# Swapping side chains on a nanobody against a UPF0033 domain protein

The target is a UPF0033 domain-containing protein from Pasteurellaceae.

Target sequence: MEYQLDLTAYRCPLPLLMIKKALATLAKGDVLWVTLAAHSSVEDIRLLCDELGYEFQSKQPVNQTDKRLVFAIFLQ

Starting nanobody, numbered sequentially along the chain: EVQLVESGGGLVQAGGSLRLSCAASGSISSSRTMGWYRQAPGKQRVVVASIFDDIGTLYSNSVKGRFTISRDNAKNTVYLQMNSLKPEDTAVYYCWLSENGEPGYWGQGTQVTVSS

Predicted starting complex, target first:
């Protein structure tokens, strides 16, 4: 199933912790869409996905004035 | 040991609303995830919504925009406001509480039935 996780109220390093918690509640084949506040760093999150063997995809906002970061994690 | 008690389930017509409550009692750490799973007849139990601390929220795409999860930390209670209910929302709804990402505690479940 696909899920939406809104972490726009969080700043580094808390998004990584929250993503770990969310992934632990989900199953193989699920897709986790994550939204972070503007100017957030995703490097540690990308490294976590590499370690777990999950696919990470960055997405561009539809609205150009929306500076929030959106990405998807595909649970394997 | 933590105990979870759900309430607020029932029978409702499509388009209606219900509010589920889950009160947690016992020894509970301050850093935890609470949420709701559901299991429809003949299907696997799936995540509906989770709340991380007070402000991080996760929703399945099937319920986002219709369901709202919230928490009252003073009462150790999590709520699920369910609006615009559909027959496909018919399931047993389970409250859960987890620490460090593992399944911790489950409620007994509350039946939600949405008639057409």
């Amino acid at each position: 199933m696909e899920y939406q996780l809104d972490l726009t109220a969080y700043r580094c390093p808390l998004p990584l912790l929250m993503i770990k918690k969310a992934l632990a509640t989900l199953a193989k084949g699920d897709v986790l869409w994550v939204t972070l506040a503007a100017h957030s760093s995703v490097e540690d999150i990308r490294l976590l996905c590499d370690e777990l063997g999950y696919e990470f995809q960055s997405k561009q906002p539809v609205n150009q004035t929306d500076k929030r970061l959106v990405f998807a994690i595909f649970l394997q | 040991e933590v105990q979870l008690v759900e309430s607020g389930g029932g029978l409702v017509q499509a388009g209606g609303s219900l509010r589920l409550s889950c009160a947690a009692s016992g020894s509970i750490s301050s850093s935890r995830t609470m949420g709701w799973y559901r299991q429809a007849p003949g299907k696997q139990r799936v995540v509906v919504a989770s709340i991380f601390d007070d402000i991080g929220t996760l929703y399945s795409n099937s319920v986002k925009g219709r369901f709202t999860i919230s928490r009252d930390n003073a009462k150790n209670t999590v709520y699920l406001q369910m609006n615009s209910l559909k027959p496909e929302d018919t399931a047993v709804y389970y409250c859960w509480l987890s620490e460090n990402g593992e399944p911790g505690y489950w409620g007994q479940g509350t039946q939600v039935t949405v008639s057409s």

All structures and binding changes here are computer predictions, not lab measurements.

Step 1. Gly56→Leu, in the nanobody's CDR2, is predicted to be strongly deleterious. Leucine reaches the target's Leu5, Leu7 and Met18, but glycine's backbone hydrogen bond to target Tyr10 disappears. The nanobody's Phe52 also loses its hold on Leu5, Tyr10 and Met18, so the new side chain seems to crowd out existing contacts. The starting design remains the template.

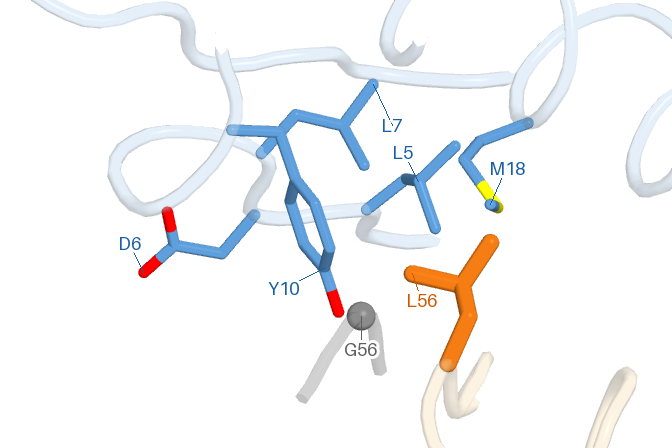
Gly56→Leu near target Leu5, Leu7, Tyr10 and Met18, with the old side chain in gray, the new one in orange and target residues in blue. In every panel, a dashed line is a polar contact in that particular model; the discussion ignores those that don't recur across predictions.

Step 2. In CDR3, Gly101→Phe is predicted to be neutral. Glycine has no lasting contact, while the ring lies against Leu17, Lys20 and Lys21 on the target's helix. The added contact brings no clear gain, and the swap is dropped.

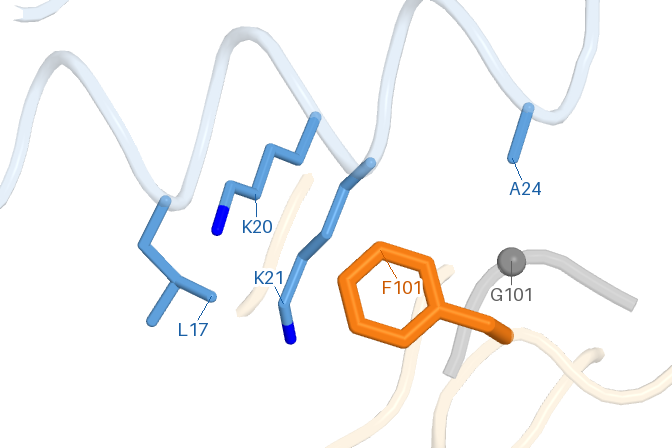
Gly101→Phe beside target Leu17, Lys20, Lys21 and Ala24.

Step 3. Pairing Ser31→Trp in CDR1 with Gly101→Phe also gives a neutral prediction. Phe101 sits as before, while Trp31 gives up serine's hydrogen bond to target Lys21 and finds no replacement. That bond appears dispensable. Neither swap is kept.

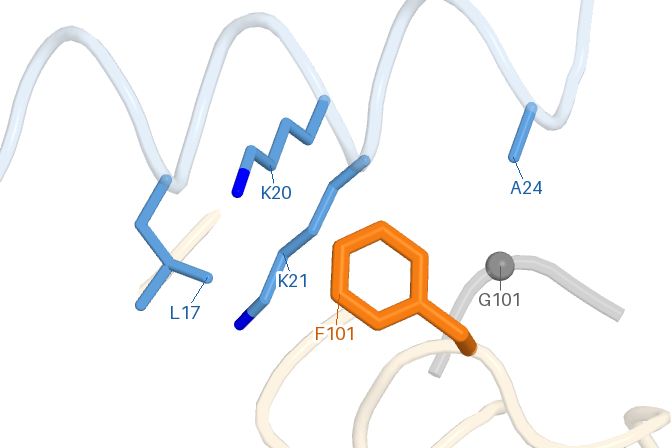
The Gly101→Phe half of the pair, with target Leu17, Lys20, Lys21 and Ala24.

Step 4. Gly56→Glu is predicted to be strongly deleterious. Glutamate touches the target's Leu7, Tyr10 and Met18, but the nanobody's backbone bonds from positions 52 and 56 to Tyr10 vanish, and its Ile55 leaves target Ala9 and Tyr10. With greasy and charged replacements faring alike, the likely problem is lack of room.

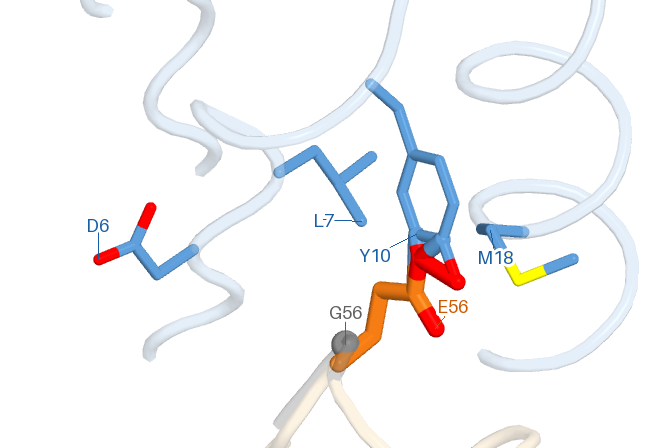
Gly56→Glu among target Asp6, Leu7, Tyr10 and Met18.

Step 5. For Tyr59→His in CDR2, the predicted effect is deleterious. Both residues make the same backbone-to-backbone hydrogen bond with Gln4 on the target's strand, so the contacts don't explain the loss. Tyr59 stays.

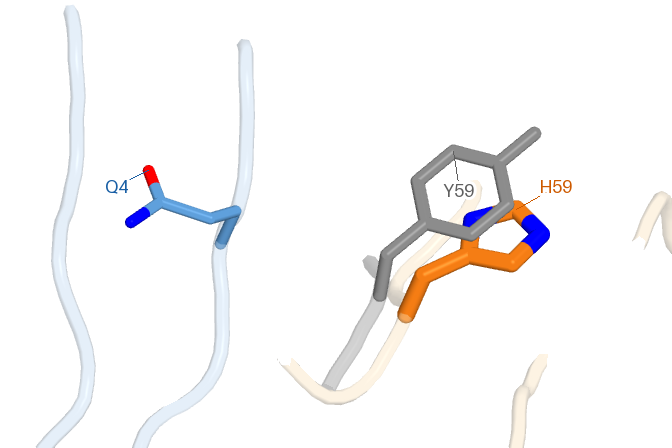
Tyr59→His next to target Gln4.

Step 6. Thr33→Ser in CDR1 comes out neutral in the prediction. Either side chain only grazes target Lys21. Elsewhere, the nanobody's Asp53 gains a salt bridge to Lys21 and takes over from Phe52 against target Met18, with no net benefit. The template is unchanged.

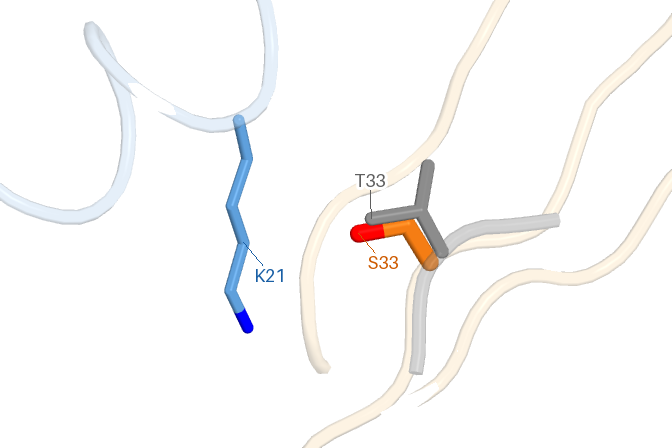
Thr33→Ser beside target Lys21.

Step 7. Trp96→Tyr in CDR3 is predicted to be beneficial. Both rings rest against Thr25 on the target's helix. The smaller ring may fit more comfortably, though the contacts show no difference. Tyr96 enters the template.

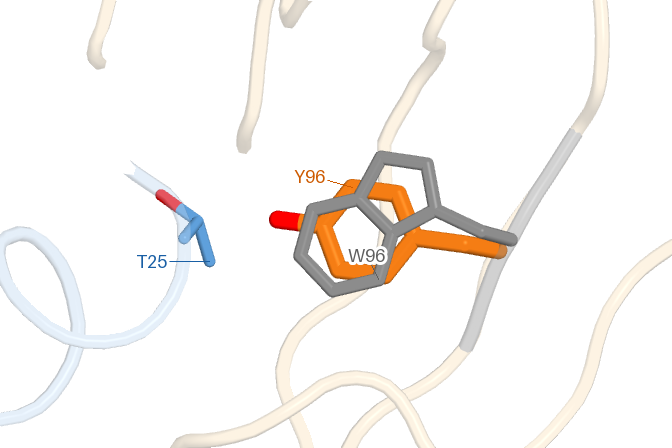
Trp96→Tyr next to target Thr25.

Step 8. The prediction for Gly101→His is deleterious. In the current template, glycine brushes the target's Lys21, Ala24 and Thr25, whereas histidine holds no steady contact. A fairly polar ring may be a poor match for this face of the helix, and it is discarded.

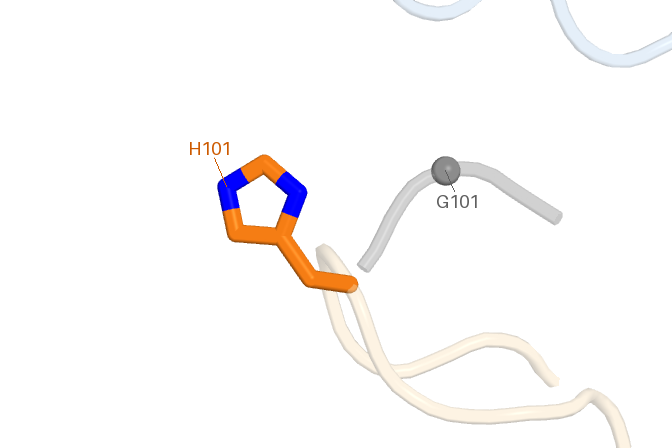
Gly101→His, with the old binder overlaid on the new pose and no target residue near enough to draw.

Step 9. Together, Tyr96→Trp and Gly101→Leu are predicted to be deleterious. Tryptophan still meets target Thr25, and leucine turns glycine's light touch into firmer contact with target Lys21. Undoing step 7 could account for the loss, so this pair says little about leucine itself. The template keeps Tyr96 and Gly101.

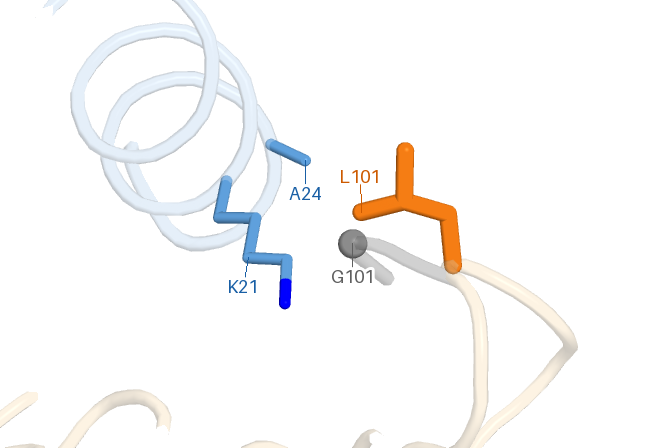
Gly101→Leu beside target Lys21 and Ala24.

Step 10. Asp54→Gly in CDR2, combined with Asn100→Gly in CDR3, is predicted to be beneficial. Neither old side chain has a steady target contact. Gly54 now skims target Tyr10, Gly100 remains out of contact, and the nanobody's Ser31 gains a backbone hydrogen bond to target Lys21. Glycine's flexibility may help the loops settle, but the credit can't be divided. Both swaps join the template.

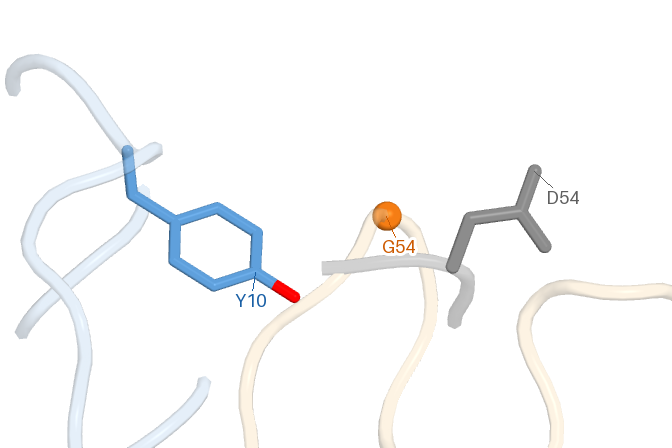
Asp54→Gly near target Tyr10.

Step 11. Gly101→Leu, now on its own, is predicted to be beneficial. Where glycine only grazes the target's Lys21 and Ala24, leucine nestles against Lys20 and Lys21, whose long hydrocarbon stems can suit a greasy partner. The nanobody's framework residues Tyr37 and Val47 also close in on target Thr25 as Tyr96 eases away. Since phenylalanine reached the same lysines without a gain, shape or the surrounding swaps probably matter too. Leu101 is carried forward.

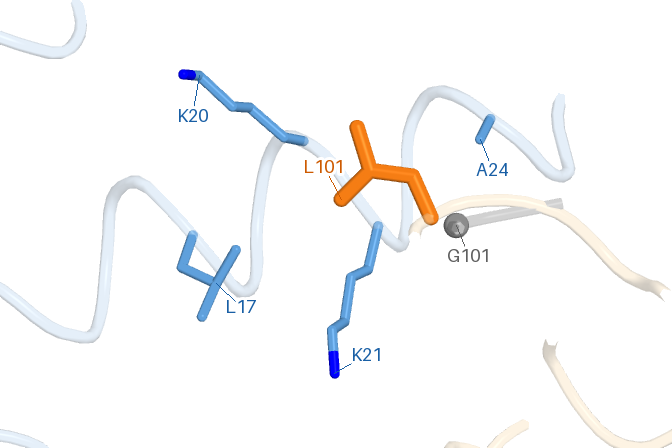
Gly101→Leu with target Leu17, Lys20, Lys21 and Ala24.

Step 12. A strongly deleterious effect is predicted for Asp53→Leu in CDR2 plus Leu101→Gln. Leu53 trades a backbone hydrogen bond to target Tyr10 for contact with the helix at Leu17, Met18 and Lys21, while the polar Gln101 lets go of both target lysines. The nanobody's Tyr37 and Pro103 also lose their packing against target Thr25. Either swap could be responsible, and neither is kept.

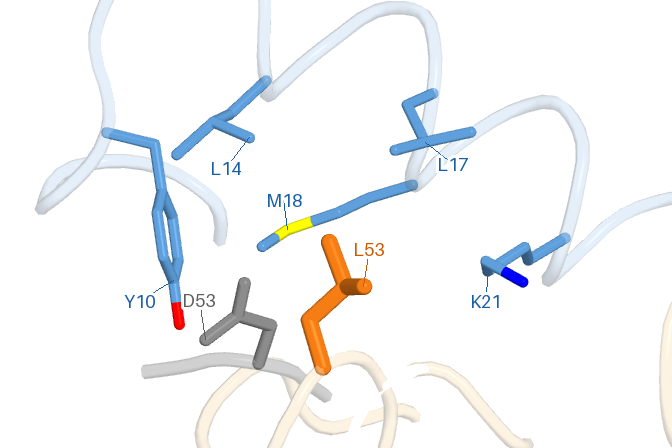
Asp53→Leu among target Tyr10, Leu14, Leu17, Met18 and Lys21.

Step 13. Tyr96→Val is predicted to be deleterious. Tyrosine by now only brushes target Thr25, and valine loses even that. The nanobody's Tyr37 also loses both its packing against Thr25 and its hydrogen bond to that residue's backbone. This suggests the ring at 96 helps hold Tyr37 in place, and it stays.

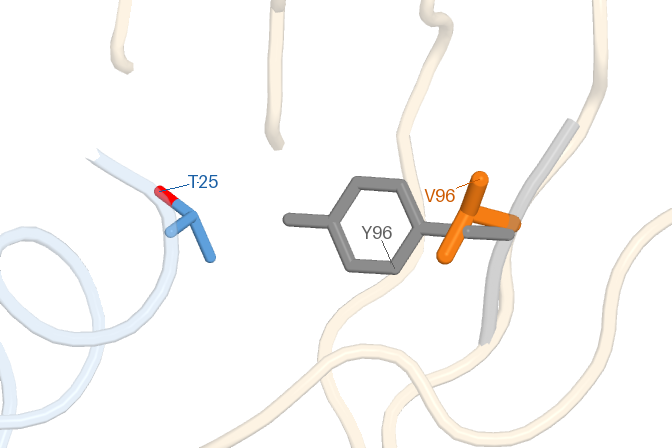
Tyr96→Val near target Thr25.

Step 14. With Tyr59→Gly, the prediction is deleterious. The backbone bond to target Gln4 survives, but the nanobody's Lys64 no longer leans on Gln4, and a new contact between its Leu58 and target Ala22 doesn't compensate. Tyrosine may brace this stretch in a way that neither glycine nor histidine can. It remains in the template.

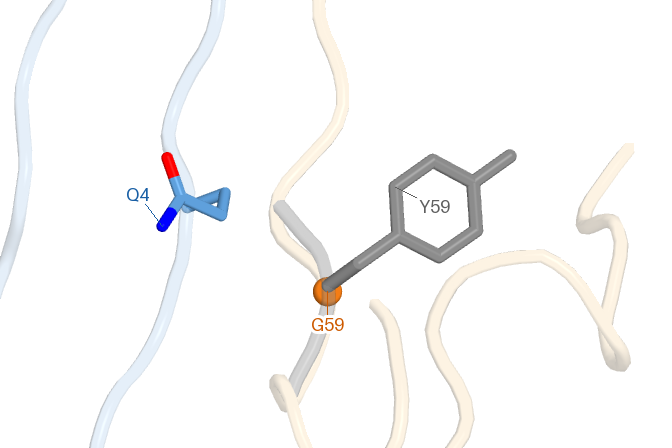
Tyr59→Gly next to target Gln4.

Step 15. Gly56→Asn with Leu101→Met is predicted to be strongly deleterious. Asparagine contacts the target's Leu7 and Tyr10 and still hydrogen-bonds to Tyr10, but the nanobody's Ile55 slips off target Ala9. Methionine keeps target Lys21 and exchanges Lys20 for Leu17. Steps 1 and 4 make position 56 the likelier cause, though methionine is untested alone. Both are dropped.

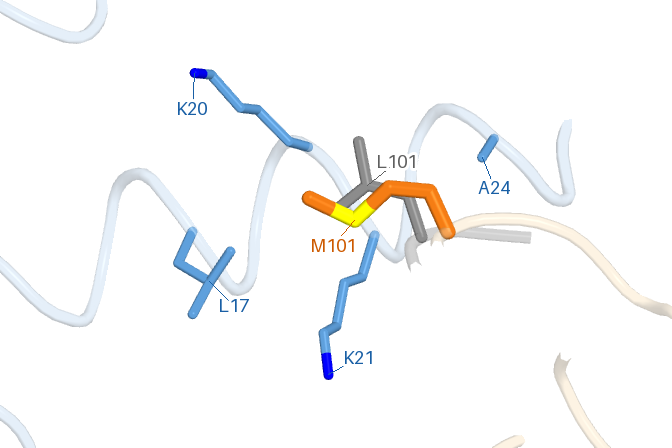
Leu101→Met beside target Leu17, Lys20, Lys21 and Ala24.

Step 16. Ser31→Arg is neutral by prediction. The hydrogen bond to target Lys21 is a backbone one and survives the swap, while the nanobody's Ile55 loses target Ala9 at no evident cost. As in step 3, position 31 seems tolerant. The template keeps serine.

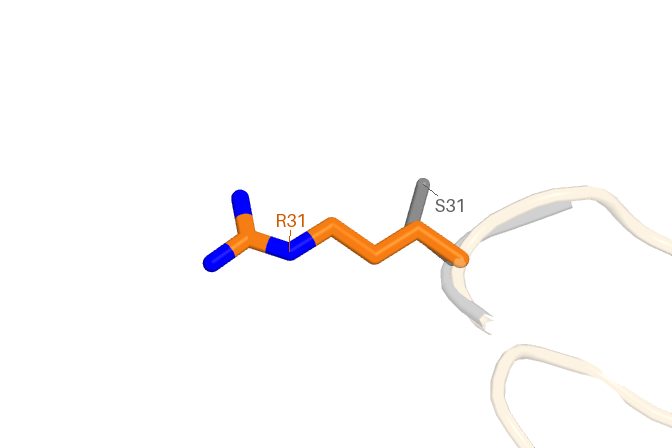
Ser31→Arg, with no target residue close enough to be drawn.

Step 17. The CDR2 pair Leu58→Trp and Tyr59→Met is predicted to be strongly deleterious. Leucine lies against the target's Tyr3 and Leu5. Tryptophan leaves Tyr3, spreads across Leu5, Met18, Lys21, Ala22 and Thr25, and hydrogen-bonds to Thr25, while the nanobody's Phe52 loses Leu5 and Ala22. Met59 keeps the backbone bond to target Gln4. The large ring may be competing with Phe52, but losing Tyr59 could also contribute. The template stands.

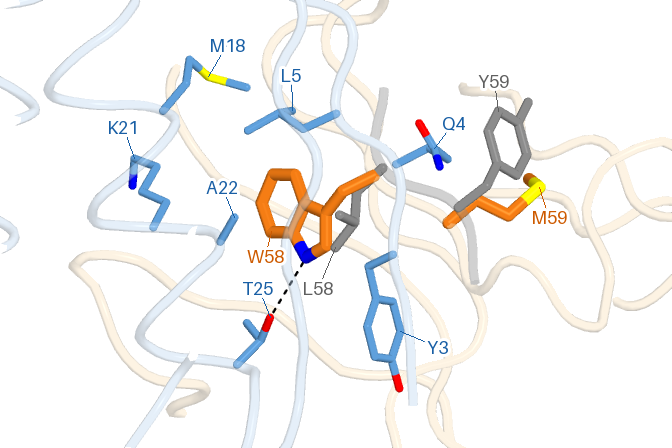
Leu58→Trp and Tyr59→Met with target Tyr3, Gln4, Leu5, Met18, Lys21, Ala22 and Thr25.

Step 18. In CDR3, Tyr96→Asp and Glu102→Leu together draw a strongly deleterious prediction. The old residues lightly touch target Thr25 and Ala24, respectively, and the new ones make no lasting contact. The nanobody's Tyr37 and Pro103 both come away from Thr25. This echoes step 13 and points to the missing ring at 96, although Leu102 may share the blame. Neither is adopted.

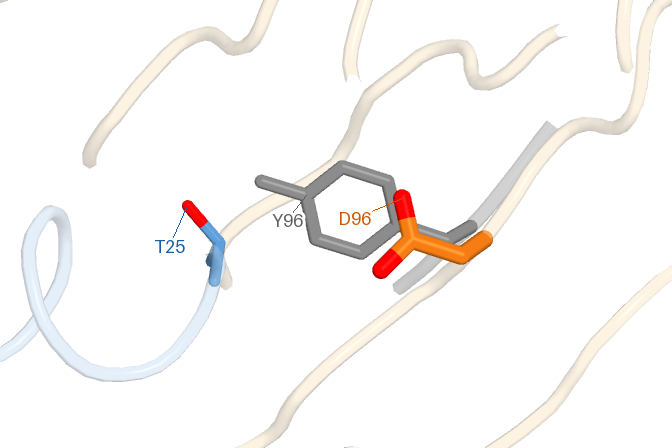
Tyr96→Asp near target Thr25.

Step 19. Phe52→Tyr with Tyr59→Phe is predicted to be neutral. Tyr52 covers the same target residues, Leu5, Met18, Lys21 and Ala22, and adds a backbone hydrogen bond to Tyr10. Phe59 retains the bond to target Gln4. At both positions, the ring seems to matter more than the hydroxyl. The template is unchanged.

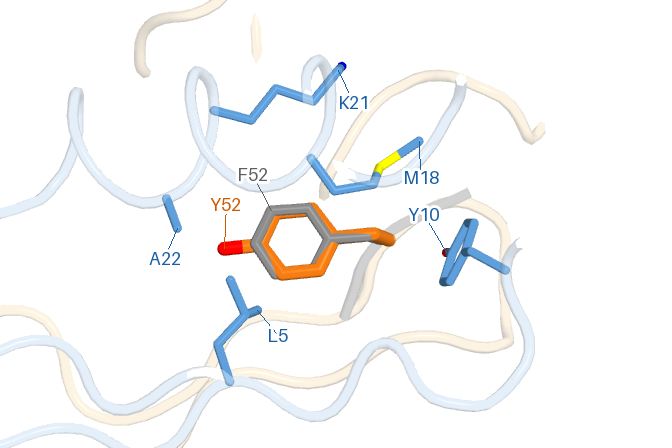
Phe52→Tyr among target Leu5, Tyr10, Met18, Lys21 and Ala22.

The best design is the template from step 11, carrying Asp54→Gly, Trp96→Tyr, Asn100→Gly and Gly101→Leu. It is predicted to be a large improvement on the start, with a confidently modelled interface.

Final nanobody: EVQLVESGGGLVQAGGSLRLSCAASGSISSSRTMGWYRQAPGKQRVVVASIFDGIGTLYSNSVKGRFTISRDNAKNTVYLQMNSLKPEDTAVYYCYLSEGLEPGYWGQGTQVTVSS

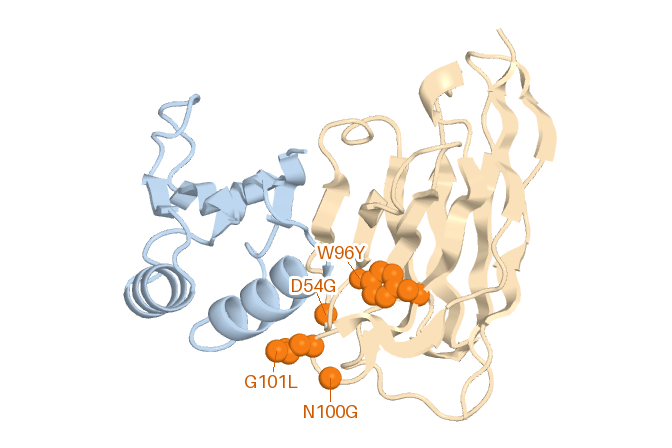
The final complex, with the target in pale blue, the nanobody in pale orange and side chains that differ from the start as orange spheres.

The predictions favor a nanobody that pairs its backbone with the target's first strand, using Thr57, Tyr59 and Asn61 against target Asp6, Gln4 and Glu2. Alongside that pairing, they favor a phenylalanine or tyrosine ring at nanobody positions 52 and 59, with 52 covering the target's Leu5, Met18, Lys21 and Ala22. Leu58 is best left against target Tyr3 and Leu5, and position 56, beside target Tyr10, should stay glycine.

Along the target's helix, the models prefer Tyr96 near Thr25, apparently supporting the nanobody's Tyr37, and Leu101 against Lys20 and Lys21. Glycines at nanobody positions 54 and 100 are favored as a pair, while position 31 is forgiving. The predictions argue against a side chain at 56, histidine or glycine at 59, losing the ring at 96 and polar residues at 101. They also caution against bulk that gains new contacts by displacing existing ones.